Nanobody mutations against a bacterial DUF488 domain-containing protein

A loop tryptophan, flanked in sequence by two leucines, marks this site on a bacterial DUF488 domain-containing protein. The binder is a 123-residue nanobody. All structures here, and all verdicts on whether a mutation strengthens, weakens or preserves binding, are computed rather than measured.

Target sequence: MTDISLRRAYDPPLPQEGRRVLVDRLWPRGISRETLGADLWLKEIAPSDELRHWFGHDPEKWPEFRRRYGAELDANPGPLHELRALIRKGPVTLLYGARDTQHNNAVALRDYLAQ

Starting design: EVQLVESGGGLVQPGGSLRLSCAASGFTGRIRYMGWFRQAPGQEREFVALIFWSDGYTDYSDSARGRFTISRDNAKNTVYLQMNSLKPEDTGVYFCAAVGDDPDSPGWSDLYWGQGTQVTVSS

Structure prediction before any mutation:
């Protein structure tokens, strides 16, 4: 059974989150490595810089962002293999920095993995 | 300093074969996986194949599956790409890539690229 949770990097960790994996290309501003407590920073799985800049946190672009990010993930099996291996071993929490908790790369990645 | 040095590119006729090599040096942390990407003129770099260092897991793009085989020699820190049944659309610069642990932050990764080797498939 796949157990993937999402957690904003700026929120305190919760119990039973399992492995904490940062999936942003950039480190969240103002958080120390000790405070974030990420077990893995899988920056290669993050959207390309081009896609991230184009998206610009615009919710109206969300359906197209999901489509384009999914295509990037289809072409990027290395970090996907690593992440799937962690998920097979136990619970995983994807960490992200975006303020929008509904329209961000971590949501898109979780939905991609559930397919 | 991490260095990836490709070799084995060249000119070959359609249906022919080539074997690419990529030797890695300068890693102070673990190599996690290595692989091959290619880029045709005017196109984006695209994934071809990868192999994981610890367990030997391999994956291929749809265009490579069945024709290309990736392998490794752990003793030489070298990855190979055997390319069979080559087609004109395989023409491009083939880049070796490696993902390894950041030496100062275990569990974090760095991505390294080679200089590329030209593969041309033409009659």
């Amino acid at each position: 059974m796949t157990d993937i949770s999402l957690r904003r990097a700026y929120d305190p960790p919760l119990p039973q989150e399992g492995r904490r994996v940062l999936v942003d290309r950039l480190w969240p501003r103002g958080i120390s490595r000790e405070t974030l407590g990420a077990d893995l920073w899988l920056k290669e799985i993050a959207p390309s810089d081009e896609l991230r800049h184009w998206f610009g946190h615009d919710p109206e672009k969300w359906p197209e962002f999901r489509r384009r990010y999914g295509a990037e993930l289809d072409a990027n099996p290395g970090p996907l293999h690593e992440l799937r291996a962690l998920i097979r071993k136990g619970p995983v929490t994807l960490l992200y920095g975006a303020r929008d908790t509904q329209h961000n790369n971590a949501v898109a990645l979780r939905d991609y993995l559930a397919q | 300093e991490v260095q990836l040095v490709e070799s084995g590119g060249g000119l070959v006729q359609p249906g022919g074969s080539l074997r690419l090599s990529c030797a890695a040096s300068g890693f102070t942390g673990r190599i996690r996986y290595m692989g091959w990407f290619r880029q045709a003129p005017g196109q984006e770099r695209e994934f071809v194949a990868l192999i994981f260092w610890s367990d030997g897991y391999t994956d291929y793009s749809d265009s490579a599956r069945g024709r290309f085989t990736i392998s490794r020699d752990n003793a030489k820190n070298t990855v190979y790409l055997q390319m069979n049944s080559l087609k004109p659309e395989d023409t491009g610069v083939y880049f070796c890539a490696a993902v390894g642990d950041d030496p100062d932050s275990p569990g974090w990764s760095d991505l390294y690229w080679g200089q590329g080797t030209q593969v041309t498939v033409s009659s």

Numbering runs sequentially along each chain, with no antibody scheme. In the starting model, the binder's CDR3 loop sets Trp108 against target Trp41, Trp27 and Arg33, and makes polar contacts with target Arg33, Lys43 and Glu44. Binder Tyr33, Phe47, Leu50, Phe52 and Tyr57 cover a target helix bearing Pro77, Gly78, His81 and Glu82, while binder Arg32 forms a salt bridge with that glutamate. Each trial modifies the working design, meaning the best one so far.

Trial 1. The binder is modified through L50F and S109T, and its predicted affinity falls sharply. Beforehand, binder Leu50 rests on target Pro77, and binder Ser109 hydrogen-bonds with target Lys43 and Glu44. The variant cannot be placed reliably on the target. A bulkier ring or an added methyl branch may crowd these contacts, but the two effects are not separated.

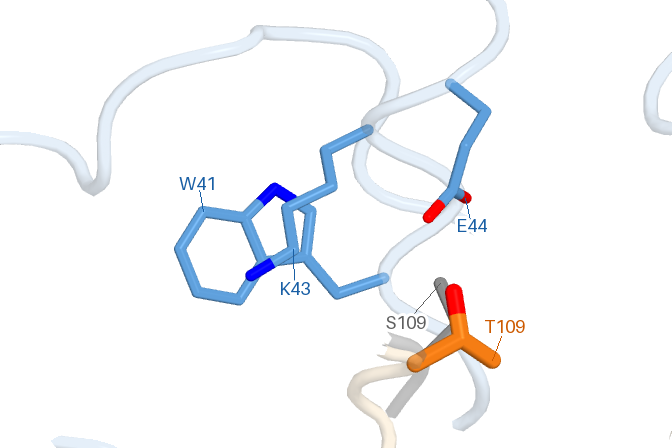
S109T, overlaid on the earlier pose near target Trp41, Lys43 and Glu44, with the old side chain gray, the new one orange and target residues blue. In every panel, a dashed line is a polar contact in that particular model; the description keeps to bonds found in a majority of the models.

Trial 2. Binding after D59Q and G107W is predicted to be much weaker. Binder Asp59 originally grazes target Pro77, and binder Gly107 skims target Asp39, Leu40 and Trp41. No dependable complex emerges, perhaps because an indole does not fit where glycine approaches the target loop.

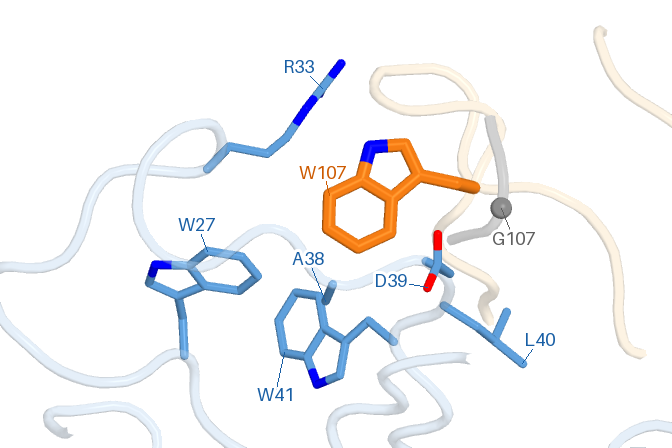
G107W among target Trp27, Arg33, Asp39, Leu40 and Trp41.

Trial 3. The F52V, D104Y and W108F variant loses much of its predicted affinity. In the working design, binder Phe52 covers target Gly78, His81 and Glu82, binder Trp108 meets the target's tryptophan pair and Arg33, and binder Asp104 has no lasting partner. The variant's placement is uncertain. Shrinking two aromatic side chains at once may sacrifice too much buried surface.

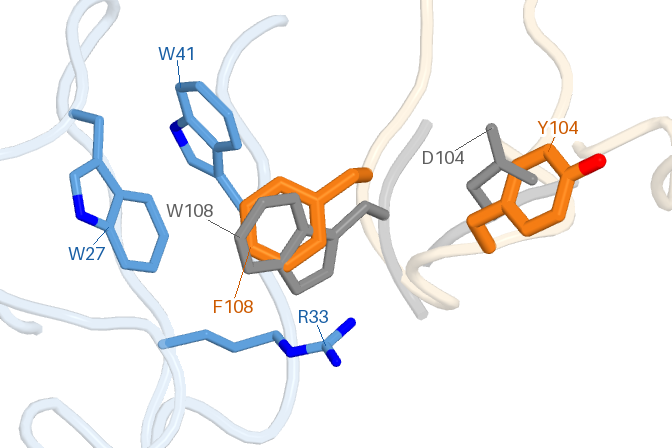
W108F and D104Y with target Trp27, Arg33 and Trp41.

Trial 4. As far as modelled binding goes, D55Q is strongly detrimental. Binder Asp55, in CDR2, only brushes target His81, yet the longer, neutral glutamine leaves no credible binding mode. So faint a contact does not explain the loss.

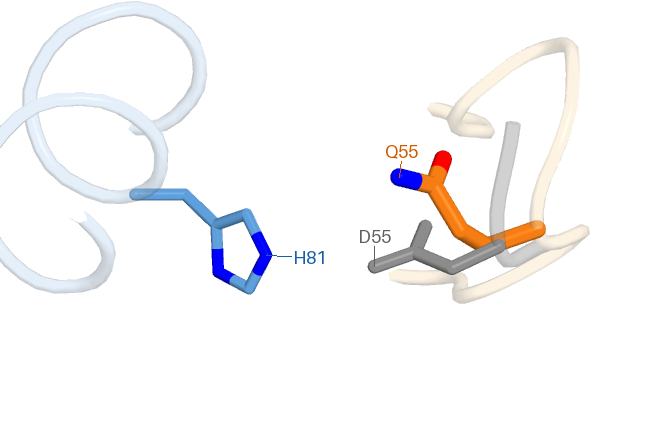
D55Q beside target His81.

Trial 5. With W108F, S109E and L111K in CDR3, the binder's predicted affinity rises. Binder Phe108 retains the tryptophan's contacts with target Trp27, Arg33 and Trp41, so a smaller ring appears sufficient. Binder Glu109 gives up the serine's hydrogen bonds and sits near target Glu82, a normally repulsive pairing. Binder Lys111, like the leucine, just reaches target Glu44, and binder Asp55 gains a hydrogen bond to target His81. These mixed changes single out no cause. All three mutations enter the working design.

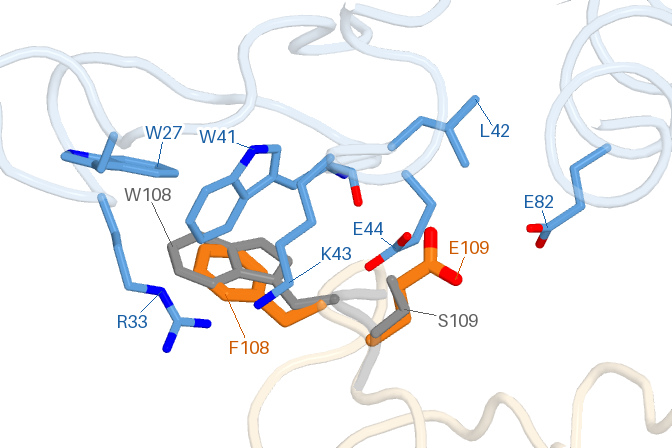
W108F and S109E with target Trp27, Arg33, Trp41, Lys43, Glu44 and Glu82.

Trial 6. Binding after D55S and P106K is computed to be stronger. Binder Ser55 drops the hydrogen bond to target His81, and neither proline nor lysine at binder position 106 holds a steady contact. Binder Glu109 now leans on target Leu40. Removing a rigid proline may let CDR3 settle differently, though neither mutation is tested alone. Both are carried forward.

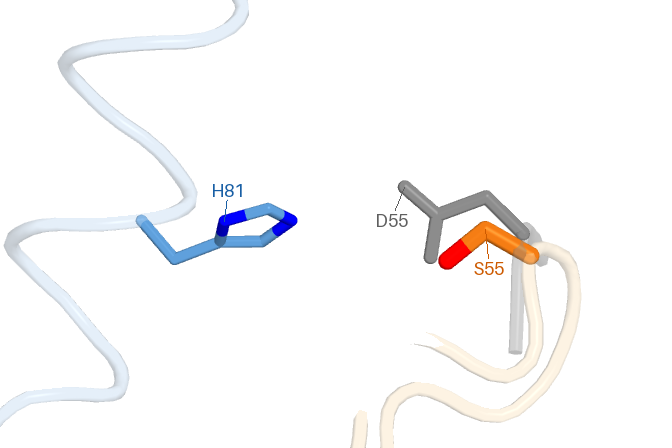
D55S beside target His81.

Trial 7. The R32Y, D104S and G107A variant suffers a large loss of predicted affinity and has no well-defined pose. Tyrosine cannot reproduce the salt bridge from binder Arg32 to target Glu82. Alanine may disturb the backbone-to-backbone hydrogen bond that binder Gly107 now makes with target Trp41. Binder Asp104 has only a glancing contact with target Arg33 to lose.

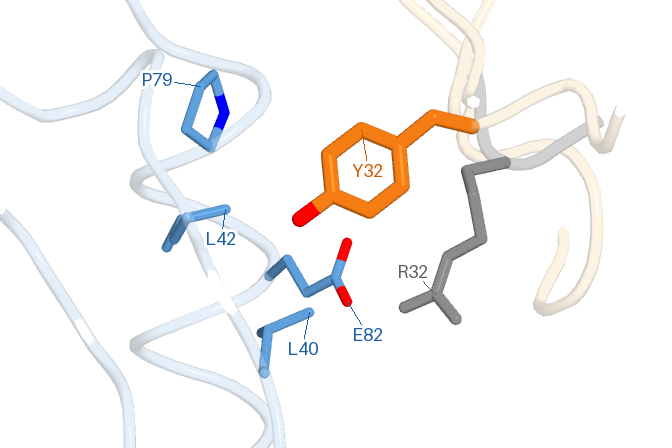
R32Y with target Leu40, Leu42, Pro79 and Glu82.

Trial 8. For predicted binding, the combination of L50S, G107Q and F108Y is highly detrimental. Serine offers target Pro77 less nonpolar surface than leucine, glutamine adds bulk where the binder backbone pairs with target Trp41, and tyrosine brings a hydroxyl to the target's tryptophan patch. Without a trustworthy pose, all three remain suspects.

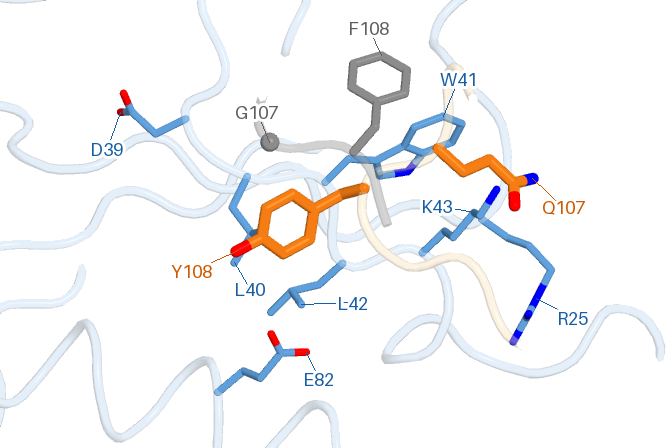
F108Y and G107Q, overlaid on the earlier pose near target Asp39, Leu40, Trp41 and Leu42.

Trial 9. The binder receives L50W and G107V, and its expected affinity drops steeply. Both mutations enlarge residues that meet the target directly, at its Pro77 and Trp41 respectively. The variant finds no convincing fit, plausibly through crowding at either spot.

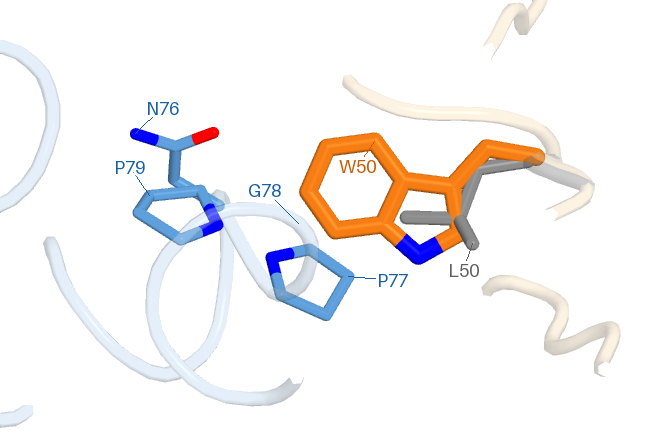
L50W, overlaid on the earlier pose near target Asn76, Pro77, Gly78 and Pro79.

Trial 10. Predicted binding after K106N is far weaker. Binder Lys106 has no persistent target partner at this stage, so the contacts do not explain why asparagine leaves the complex unresolved. An effect on loop shape or overall charge is possible.

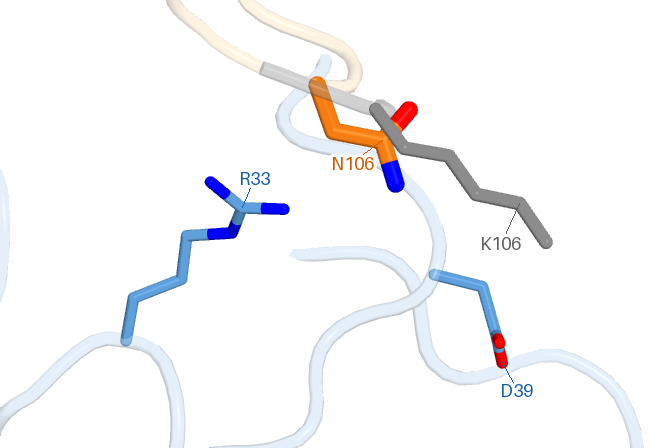
K106N with target Arg33 and Asp39.

Trial 11. The Y33H, Y57L and K106E variant loses heavily in computed affinity, and its orientation becomes uncertain. In the working design, binder Tyr33 lies over target Gly78 and Glu82, and binder Tyr57 against target His81. Smaller replacements may cover this helix less well, while the charge reversal alters a binder position already sensitive to asparagine.

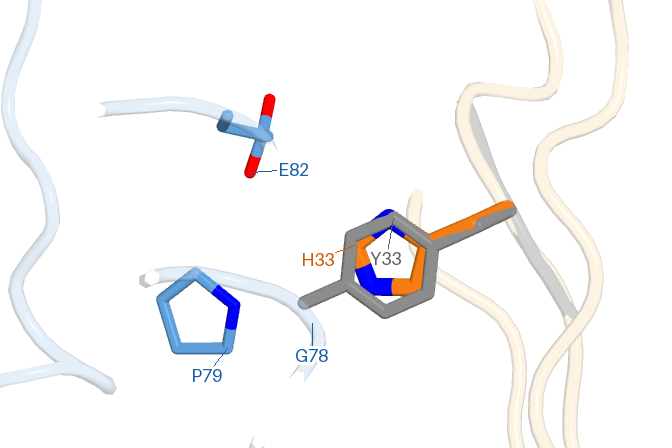
Y33H, overlaid on the earlier pose near target Gly78, Pro79 and Glu82.

Trial 12. As far as predicted binding goes, Y57L, D104E and G107H together are very harmful, yielding no reliable complex. Leucine removes the ring facing target His81, glutamate lengthens a side chain at the fringe of target Arg33, and histidine replaces the glycine bonded to target Trp41. Every replacement of binder Gly107 so far accompanies a large loss, though always alongside other mutations.

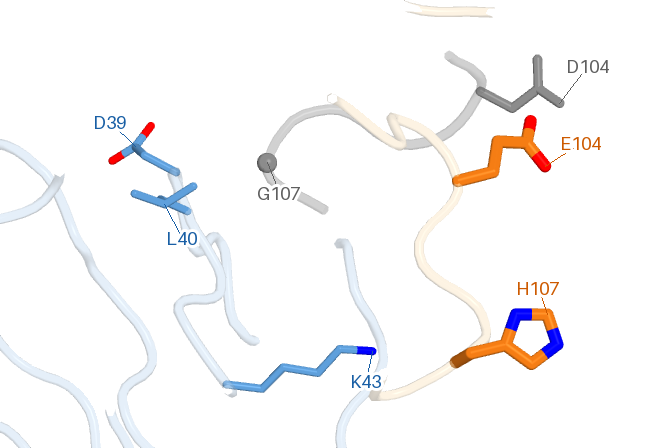
G107H and D104E, overlaid on the earlier pose near target Asp39, Leu40 and Lys43.

Trial 13. The binder is changed through L50W alone, and its predicted affinity plunges. The contact between binder Leu50 and target Pro77 gives way to an ill-defined complex, suggesting that leucine fits a space too tight for an indole. This mutation could account for trial 9 without any contribution from G107V.

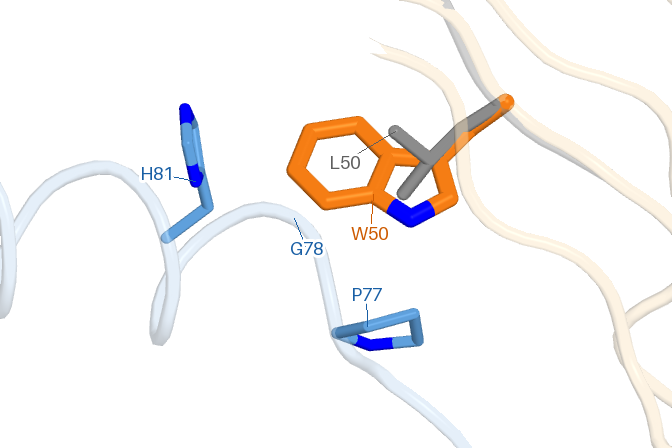
L50W, overlaid on the earlier pose near target Pro77, Gly78 and His81.

Trial 14. Binding after R32K, in CDR1, is predicted to be stronger. Lysine preserves the salt bridge to target Glu82 with a more compact charged group. In CDR3, binder Phe108 adds contacts with target Ala38 and Leu40, binder Asp110 regains its starting salt bridge to target Lys43, and binder Gly107 loses its backbone bond to target Trp41. The benefit may therefore come from a resettling of the wider interface. R32K joins the working design.

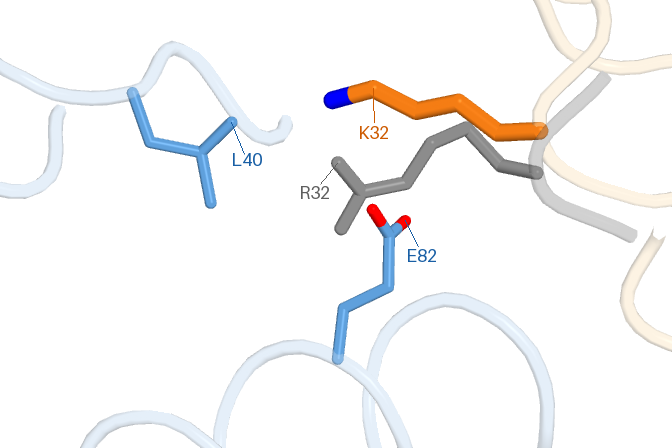
R32K with target Leu40 and Glu82.

Trial 15. The F52L, E109S and K111L variant gives up much of its modelled affinity and cannot be positioned with confidence. Binder Phe52 loses the ring that lies against target His81 and Glu82, and binder Lys111 loses its positive charge beside target Glu44. Either cost may outweigh any relief from removing binder Glu109's charge near target Glu82.

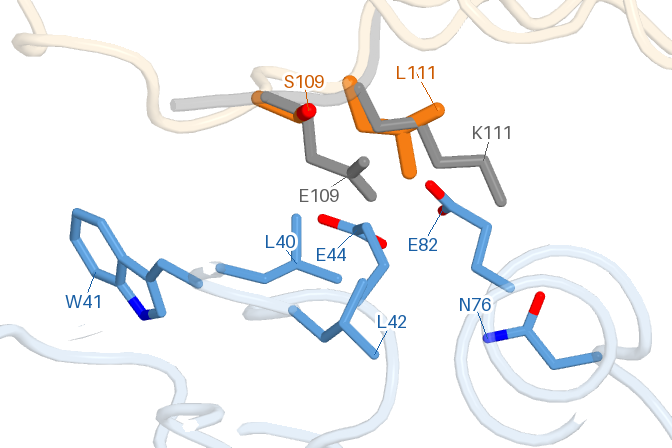
E109S and K111L, overlaid on the earlier pose near target Leu40, Glu44 and Glu82.

Trial 16. For computed binding, pairing F108M with D110G is severely detrimental. Binder Met108 still reaches target Arg33 and Trp41 but misses the target's Trp27, Ala38 and Leu40, all of which phenylalanine touches. Binder Gly110 forfeits the salt bridge to target Lys43. Binder Gly107 recovers its bond to target Trp41, while binder Lys106 loses a backbone hydrogen bond it now makes to target Arg33. A flat ring and an ion pair seem to suit this surface better.

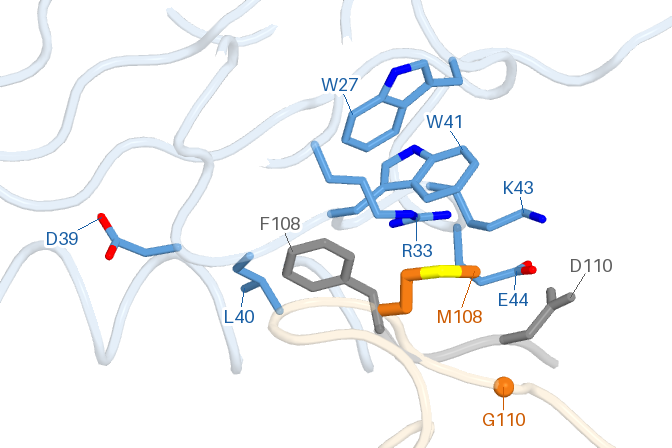
F108M and D110G with target Trp27, Arg33, Trp41, Lys43 and Glu44.

Trial 17. The binder takes on R30S, K106P and E109S, and its predicted affinity falls a long way. Binder position 30 has no stable contact before or after. Binder Pro106 loses the lysine's contact with target Trp27 and the backbone hydrogen bond to target Arg33. Binder Ser109 merely grazes target Lys43, and binder Phe108 slips off target Ala38. The two reversions may loosen CDR3's fit.

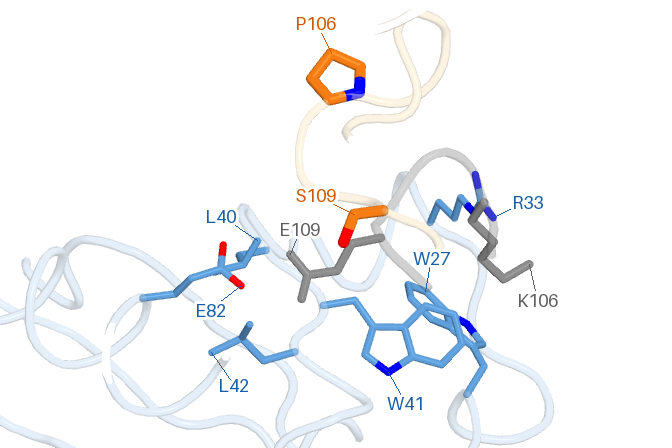
E109S and K106P with target Trp27, Arg33, Leu40, Trp41 and Glu82.

Trial 18. Binding after L50D, S105D and D110E is expected to be much weaker, and no clear pose results. Aspartate puts a charge where binder Leu50 meets the nonpolar ring of target Pro77, which is probably costly to bury. The other mutations alter two partners of target Lys43: binder Ser105, which hydrogen-bonds to it while resting on target Trp41, and the salt-bridged binder Asp110.

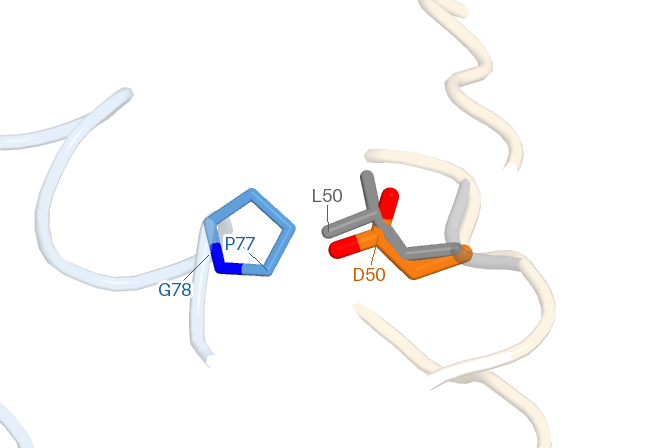
L50D, overlaid on the earlier pose near target Pro77 and Gly78.

Trial 19. The S105R variant roughly keeps its predicted affinity. Binder Arg105 lies along target Arg33, replacing the serine's contacts with target Trp41 and Lys43. Binder Gly107 regains its backbone bond to target Trp41, but binder Lys106 loses its bond to target Arg33, and binder Phe108 leaves target Ala38 and Leu40. Gains and losses appear to cancel, and the working design retains serine.

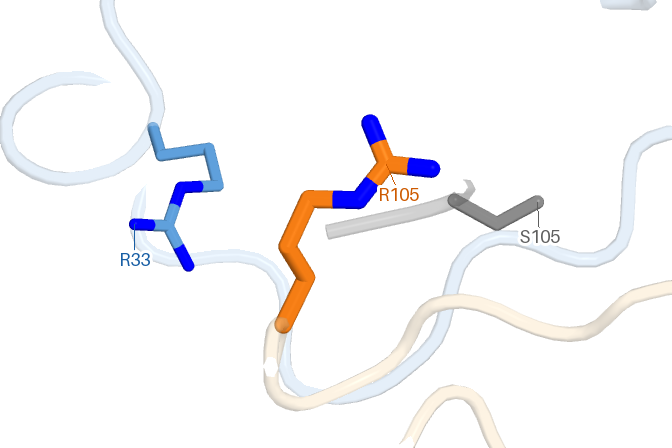
S105R beside target Arg33, with the earlier binder overlaid on the new pose.

The best design overall is that of trial 14, carrying R32K, D55S, P106K, W108F, S109E and L111K. It is predicted to bind far better than the starting design, and its interface is modelled with confidence.

Final design: EVQLVESGGGLVQPGGSLRLSCAASGFTGRIKYMGWFRQAPGQEREFVALIFWSSGYTDYSDSARGRFTISRDNAKNTVYLQMNSLKPEDTGVYFCAAVGDDPDSKGFEDKYWGQGTQVTVSS

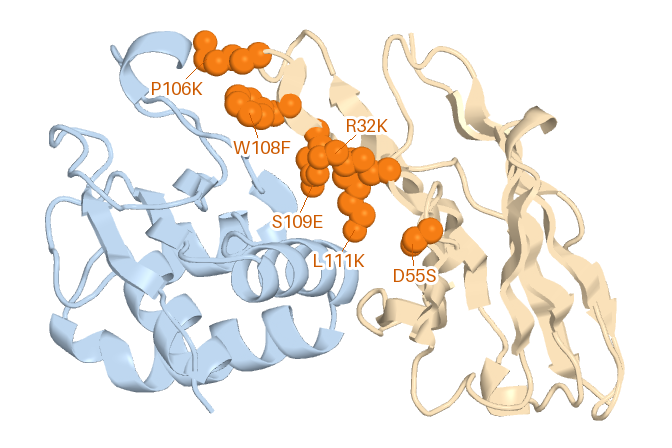
The final complex, with the target pale blue, the binder pale orange and side chains that differ from the start as orange spheres.

The predictions favor a binder that covers two patches of this target. On the helix, they favor a positive charge at binder position 32 for target Glu82, with lysine ahead of arginine. Binder Tyr33, Phe52 and Tyr57 supply aromatic cover for target Gly78, His81 and Glu82, while binder Phe47 and a medium-sized, nonpolar Leu50 meet target Pro77.

Around target Trp41, the predictions favor an aromatic ring at binder position 108, where phenylalanine suffices, preceded by Lys106 and Gly107. Binder Asp110 and Lys111 complement the charges of target Lys43 and Glu44, and binder position 105 accepts serine or arginine. Binder Glu109 looks unfavorable beside target Glu82, yet both variants that remove it fare much worse.

The clearest things to avoid, each tested alone, are tryptophan at binder position 50, glutamine at 55 and asparagine at 106. With less certainty, because the mutations come in groups, the predictions also disfavor giving binder Gly107 a side chain, trimming the aromatics over the helix, or removing either salt bridge.